User: The target is a WXG100 family type VII secretion target from Mycobacteriaceae: MTLSLTPAEAQSKIQQIEDARNQAVATLQKIEDSQQQMLGSAWKGGSATTYGQTSATQNEDINQIISNLNQIVETASAQIRSVANLDNG

The starting minibinder is: QKLIEKNFKDYDDFVKNLIKKIKNIIASKAKSLSKIIKKELEKDPDDEKLKKYYDEFDEIYKKFI

A model of the two together, with the target as the first chain:
Amino acid sequence: MTLSLTPAEAQSKIQQIEDARNQAVATLQKIEDSQQQMLGSAWKGGSATTYGQTSATQNEDINQIISNLNQIVETASAQIRSVANLDNG
Amino acid sequence: QKLIEKNFKDYDDFVKNLIKKIKNIIASKAKSLSKIIKKELEKDPDDEKLKKYYDEFDEIYKKFI
């Protein structure tokens, strides 16, 4: 017996990772939407220009984080499936 | 590579730590944004629209810590 996870245990772990990733992506996208709304309607003048530059940097960082999260989750999920000899993906 | 060959407890810890890292990333971003808005509110404390966005990002931070 070289496997350390059953198929059910592997699927449970994969589901936990997917749920966390989906929640993180949805929340980060909500942050992007709120920043855009704030710059478009709520904040005017010189302070808005400074925040707008910071917001663009933060949005660029958020998109990078989402891309990295998706890659990390896919890699971890594939490794867990391999350990359990699971192809139910 | 080898951490996957460990027992179920080792994989459970790996998953828990990954999920915690994911949540901390969200909390860190929300806190960074709320701090930026808070500094602007110190200049204009009566800006009700910025207060609303500050509260939104602070609430996200508290949800994910």
């Amino acid at each position: 017996m070289t496997l350390s996870l059953t198929p059910a245990e592997a699927q449970s772990k994969i589901q936990q990772i997917e749920d966390a990733r989906n929640q993180a992506v949805a929340t980060l996208q909500k942050i992007e939407d709120s920043q855009q709304q704030m710059l478009g309607s709520a904040w005017k003048g010189g302070s808005a220009t400074t925040y707008g530059q910071t917001s663009a940097t933060q949005n660029e960082d958020i998109n990078q984080i989402i891309s990295n999260l998706n890659q990390i989750v896919e890699t971890a999920s594939a490794q867990i499936r391999s350990v359990a000899n699971l192809d139910n993906g | 590579q080898k951490l996957i060959e460990k027992n179920f407890k080792d994989y459970d810890d790996f998953v828990k730590n990954l999920i915690k890292k994911i949540k901390n990333i969200i909390a860190s971003k929300a806190k960074s944004l709320s701090k930026i808005i808070k500094k602007e509110l110190e200049k204009d404390p009566d800006d009700e629209k910025l207060k609303k966005y500050y509260d939104e990002f602070d609430e996200i931070y508290k949800k994910f810590i």

Where does it sit?

Advisor: Its two helices lie along the target's helices, between target Val83 and the loop residue Trp43. All structures and binding effects here are computed, not measured. Each trial edits the best design so far, and only improvements carry forward.

User: True or false: F57Q+F64I strengthens binding.

Advisor: False; predicted binding weakens. In binder helix 2, Gln57 trades packing on target Ile31 for a hydrogen bond to Ser34, while Ile64 loses target Gln23 and only grazes Thr27. The pose shifts, perhaps for lack of aromatic bulk.

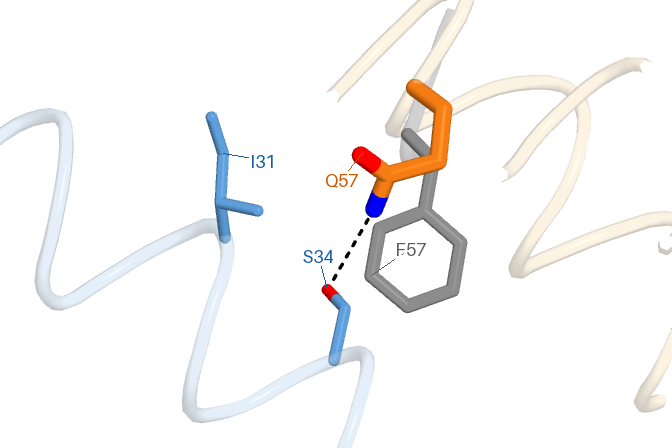
F57Q near target Ile31 and Ser34, with the old binder overlaid on the new pose (old side chain gray, new orange, target blue). These views use one predicted model apiece and draw its polar contacts as dashes; a bond that most other predictions lack is treated as absent in the text.

User: Were the binder to carry L50M+E56Q, how would it fare?

Advisor: Likely on par. Met50 keeps target Trp43 but loses Met38. Gln56 preserves the hydrogen bond to target Ser34, which apparently needs no charge.

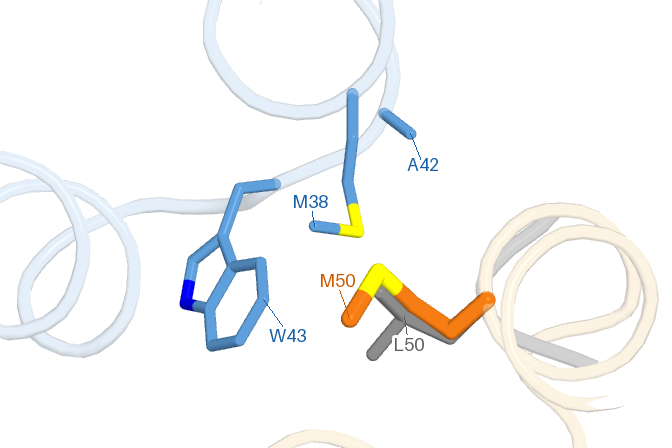
L50M beside target Met38 and Trp43.

User: Is the binder worse after D13E+V15T?

Advisor: No, predicted binding is about the same. In helix 1, position 13 makes no lasting contact either way. Thr15, shaped like valine, keeps target Ile17 but loses Lys13.

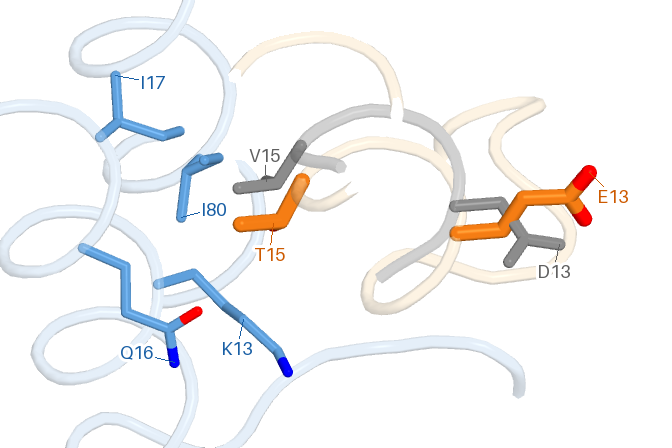
D13E+V15T near target Lys13 and Ile17.

User: True or false: I4D+E40L strengthens binding.

Advisor: True, predicted binding improves, and both edits carry forward. Helix 1's Leu40 gives up target Trp43 and a hydrogen bond to Ser47 to pack against Ser47, Thr50 and Tyr51. Loop residue Asp4 merely brushes target Ser4, so nonpolar packing is a plausible cause, though neither edit is isolated.

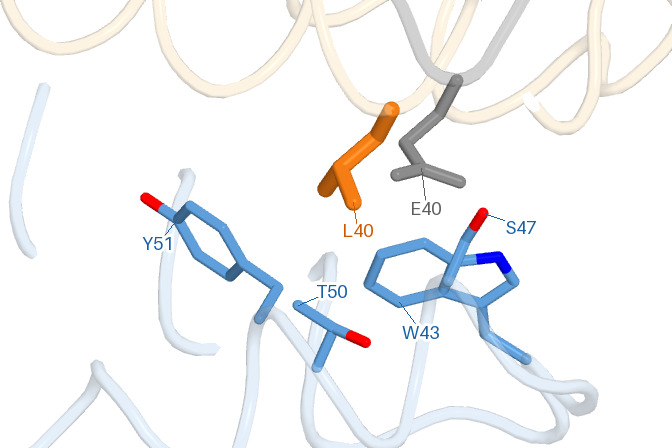
E40L among target Trp43, Ser47, Thr50 and Tyr51.

User: How would D12E+L33M fare against the best design so far?

Advisor: Likely worse. Glu12 keeps the salt bridge to target Lys13, but helix 1's Met33 leaves target Gln58 for Gln35, Met38, Trp43 and Tyr51. The binder shifts, separating its Phe14 from target Ala76, which may contribute.

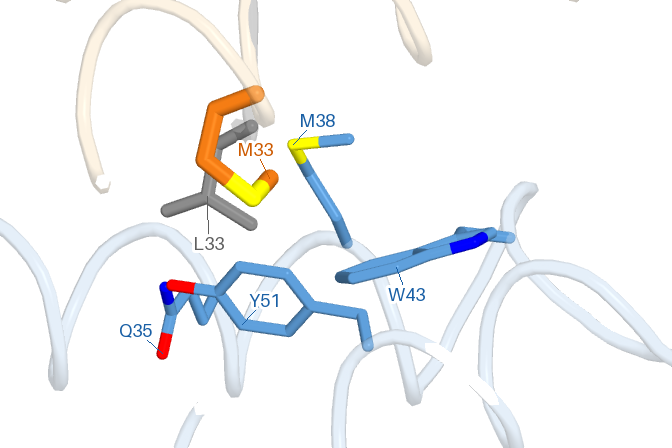
L33M near target Gln35, Met38, Trp43 and Tyr51, with the old binder overlaid.

User: Does D47E+L50F make it a worse binder?

Advisor: No, modelled binding is similar. Loop residue Glu47 loses the hydrogen bond to target Trp43, while the larger Phe50 adds target Met38, possibly compensating.

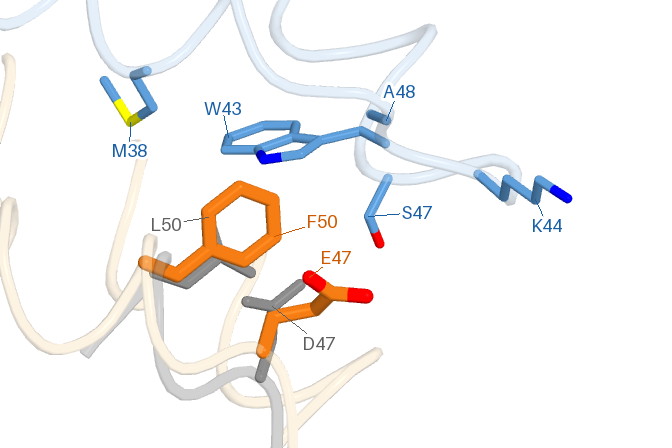
D47E+L50F near target Met38, Trp43 and Lys44.

User: True or false: L18Y+Y53H strengthens binding.

Advisor: False; predicted binding is essentially unchanged. Helix 1's Tyr18 adds target Ala76, and helix 2's His53 hydrogen-bonds to target Ser34 and Tyr51. The cost of burying polar groups may cancel these gains.

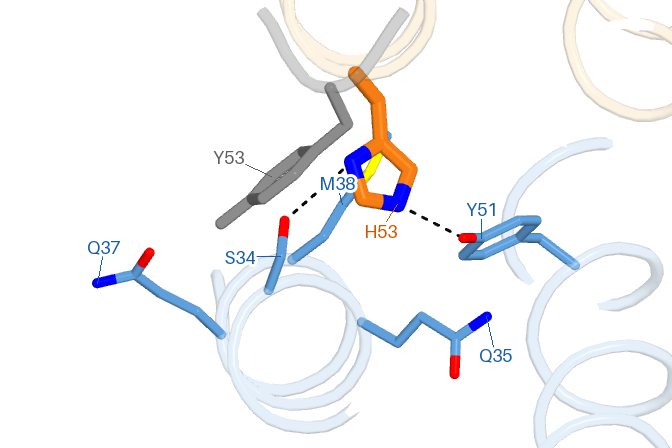
Y53H among target Ser34, Gln35, Met38 and Tyr51.

User: Were it to carry K29W+Y53M, how would it fare?

Advisor: Likely far worse, with no reliable pose from which to read new contacts. The edits remove helix 1's Lys29, which bonds to target Gln58 and Asp61, and Tyr53's ring against target Ser34 and Met38. Tryptophan cannot replace the Asp61 salt bridge, though either edit could be responsible.

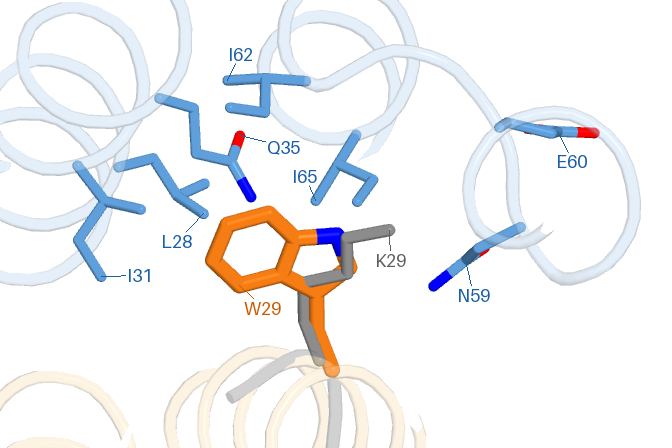
K29W with target Leu28, Ile31, Ile62 and Ile65.

User: Is the binder worse after L33T+E56D?

Advisor: Yes, predicted binding is far worse. Thr33 leaves target Gln58 to hydrogen-bond with Gln35, and Asp56 loses target Ser34; both may be too short. Binder Lys29 also loses its hydrogen bond to Gln58.

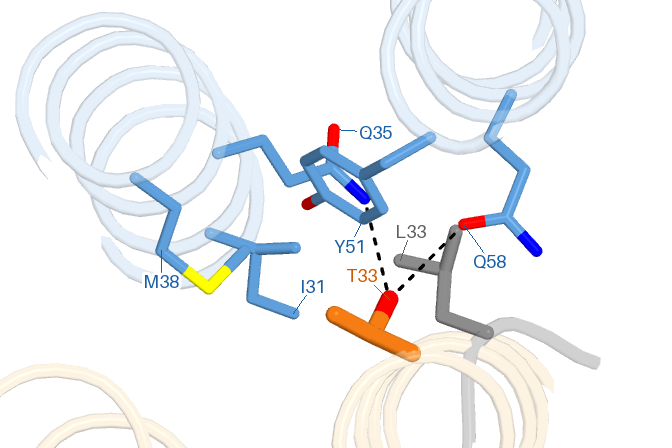
L33T near target Gln35 and Gln58.

User: True or false: L18T+E56Y strengthens binding.

Advisor: True, computed binding improves, so both edits stay. Tyr56 rests against target Ser34 in place of a hydrogen bond, while Thr18 keeps target Ile17 but loses Ile72. Binder Leu3 and Phe14 gain target Val83 and Gln79 respectively, so the benefit may be partly indirect.

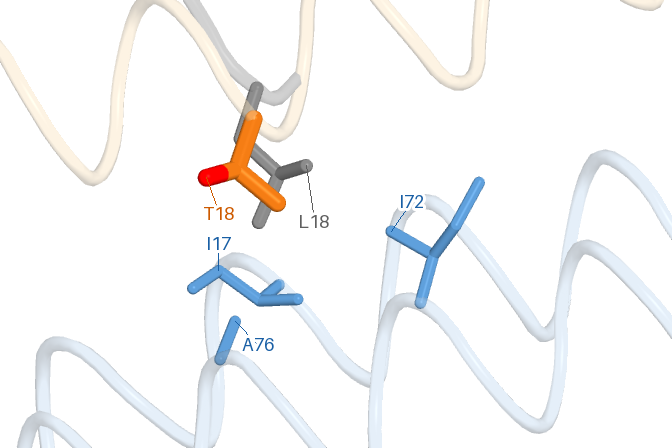
L18T near target Ile17 and Ile72.

User: How would the binder fare with L3N+L33Q?

Advisor: Likely on par with the best design so far. Gln33 hydrogen-bonds to target Gln35, Tyr51 and Gln58, but loop residue Asn3 gives up nonpolar contact with target Ile80 and Val83. These effects may balance.

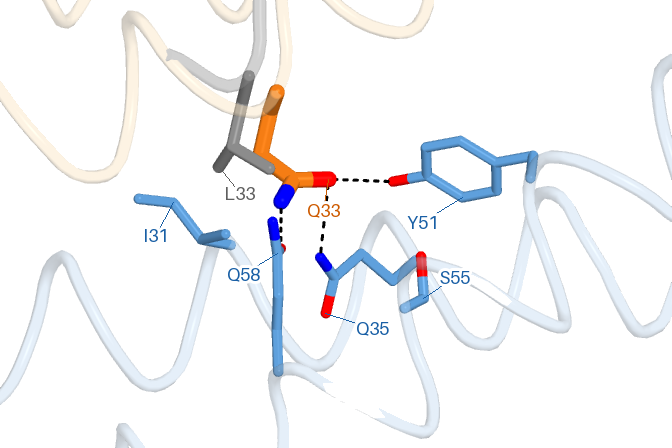
L33Q among target Gln35, Tyr51 and Gln58.

User: Is it a worse binder after V15I+T18S?

Advisor: Yes, far worse in the prediction. Ile15 leaves target Lys13 and reaches Leu69 and Ile72, while little Ser18 loses target Ile17. Redistributing bulk seems to shift the pose, taking binder Phe14 off target Ala76 and Gln79.

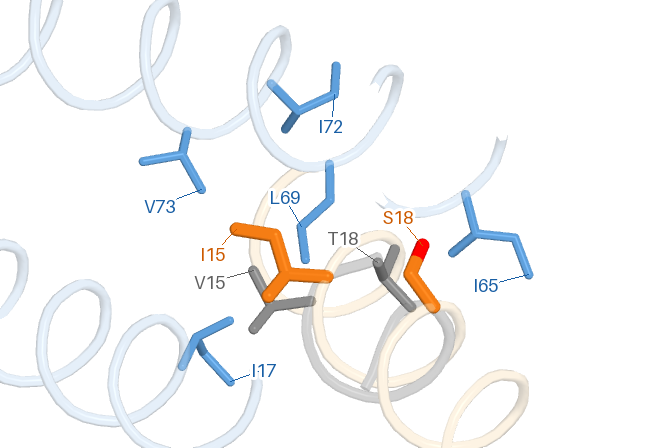
V15I+T18S near target Ile17, Leu69 and Ile72, with the old binder overlaid.

User: True or false: I22Y+L50I strengthens binding.

Advisor: False; predicted binding gets much weaker. Helix 1's Tyr22 keeps target Ala20, Arg21, Leu69 and Ile72 and adds Ile17, while Ile50 still meets target Trp43. These contacts don't explain the drop, though tyrosine may crowd a largely nonpolar groove.

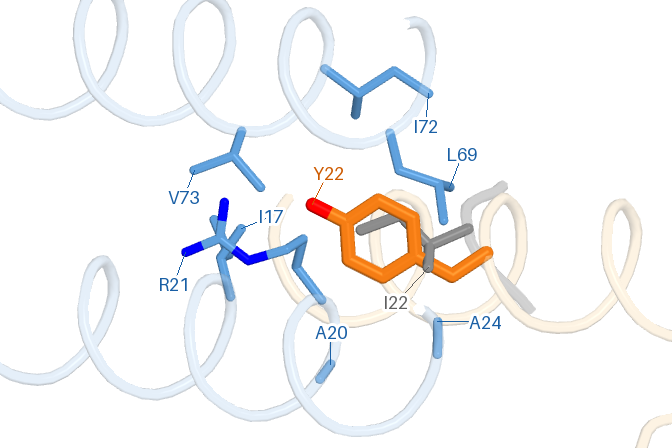
I22Y among target Ile17, Ala20, Leu69 and Ile72.

User: Were the binder to carry K2N+L33Y, how would it fare?

Advisor: Likely better, and both edits are kept. Tyr33 retains target Ile31 and Gln58, adds Gln35, and hydrogen-bonds to Asn59 and the backbone of Gln58 and Asn59. A hydroxyl-tipped ring plausibly suits this partly polar patch. Loop residue Asn2 only skims target Gln79, but may contribute too.

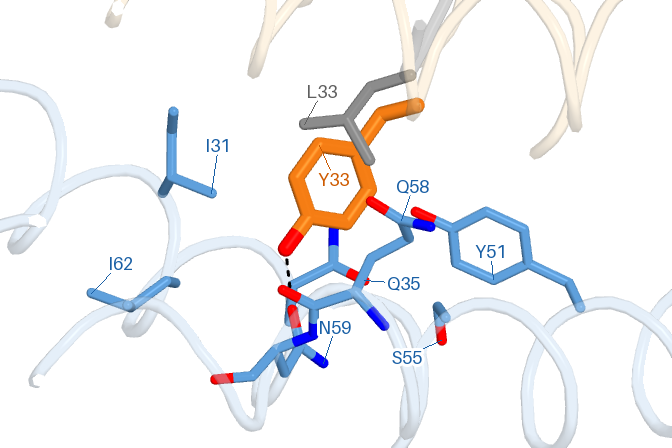
L33Y among target Ile31, Gln35, Gln58 and Asn59.

User: Does K49E+Y56A leave it worse?

Advisor: Yes, expected binding is far worse. Helix 2's Glu49 still touches target Trp43 but lacks lysine's hydrogen bond to Ser41. Ala56 appears too small to reach target Ser34.

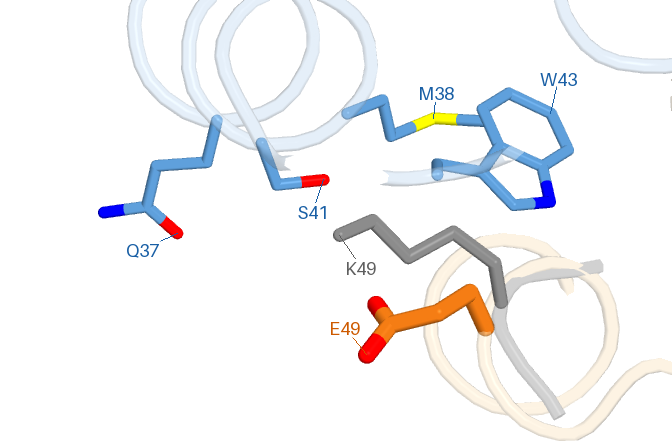
K49E near target Ser41 and Trp43.

User: True or false: L40M+F64R strengthens binding.

Advisor: False; modelled binding falls sharply. Met40 keeps target Thr50 and Tyr51, while Arg64 replaces ring packing on target Gln23 and Thr27 with a hydrogen bond to Thr27. Losing Phe64 again looks costly, although neither trial isolates it.

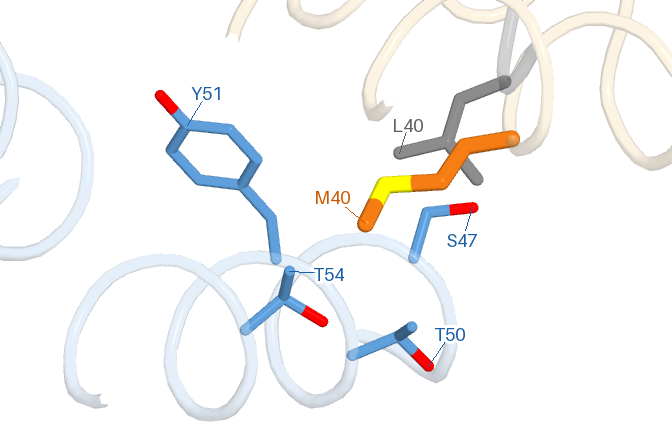
L40M beside target Thr50 and Tyr51.

User: How would D4E+Y56W fare?

Advisor: Likely worse. Position 4 stays off the target. Trp56 adds target Lys30 and Ile31, but binder Lys29 and Tyr33 lose their hydrogen bonds to target Gln58's backbone. The bigger ring may disturb the fit.

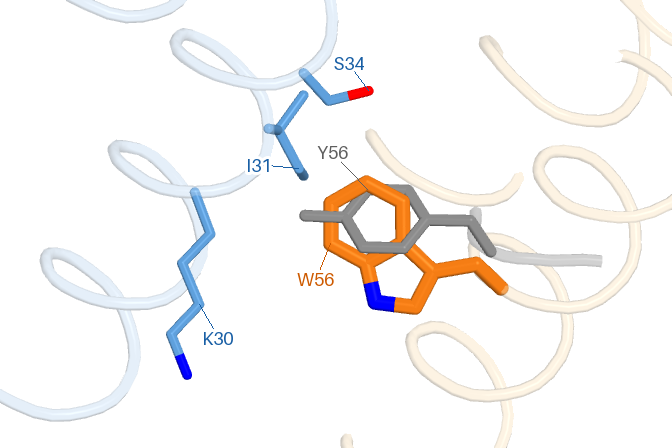
Y56W near target Lys30, Ile31 and Ser34.

User: Is the binder worse after D47N+K63R?

Advisor: Yes, it is predicted to bind worse. Asn47 loses target Trp43, and neighbouring binder Lys49 loses Ser41 and Trp43, suggesting that aspartate helps organize this corner. Helix 2's Arg63 loses only a faint touch on target Gln23.

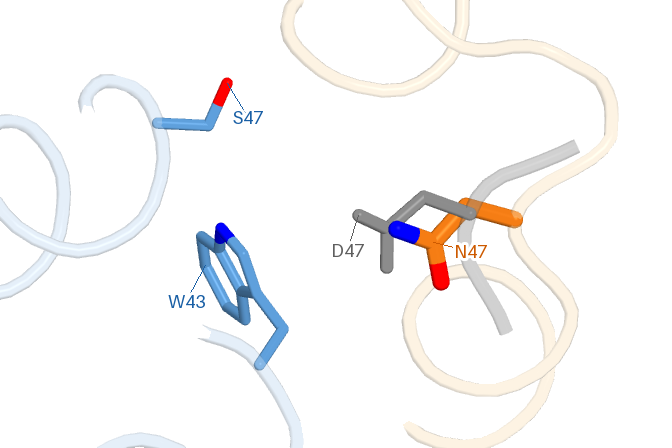
D47N near target Trp43 and Ser47.

User: Which design comes out best?

Advisor: The one carrying K2N+I4D+L18T+L33Y+E40L+E56Y, confidently modelled and predicted to bind far better than the start: QNLDEKNFKDYDDFVKNTIKKIKNIIASKAKSYSKIIKKLLEKDPDDEKLKKYYDYFDEIYKKFI

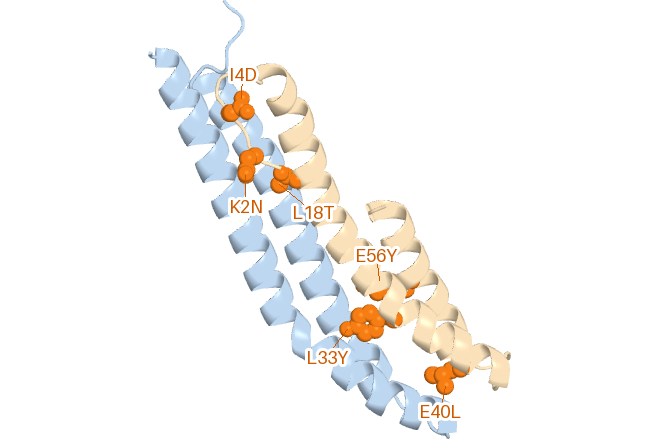
The final complex, with the target pale blue, the binder pale orange and changed side chains as orange spheres.

User: What does this target want from a binder?

Advisor: The predictions favor a long nonpolar face with well-placed polar anchors. On binder helix 1, Phe14, Val15, Ile19, Ile22 and Ile26 cover the target's helices, while Leu40 meets target Thr50 and Tyr51. Binder Asp12 and Lys29 pair with opposite charges, and Tyr33 combines packing with hydrogen bonds. Binder Asp47 and Lys49 hold the target's Trp43 loop, and helix 2 favors the rings of Tyr56, Phe57 and Phe64.

Because edits come in pairs, individual preferences are inferences. Still, the predictions argue against extra bulk at binder position 22, tryptophan at 29 or 56, short side chains at 33 or 56, Ile15 combined with Ser18, replacing Lys49, and trading the phenylalanines at 57 or 64 for hydrogen bonds.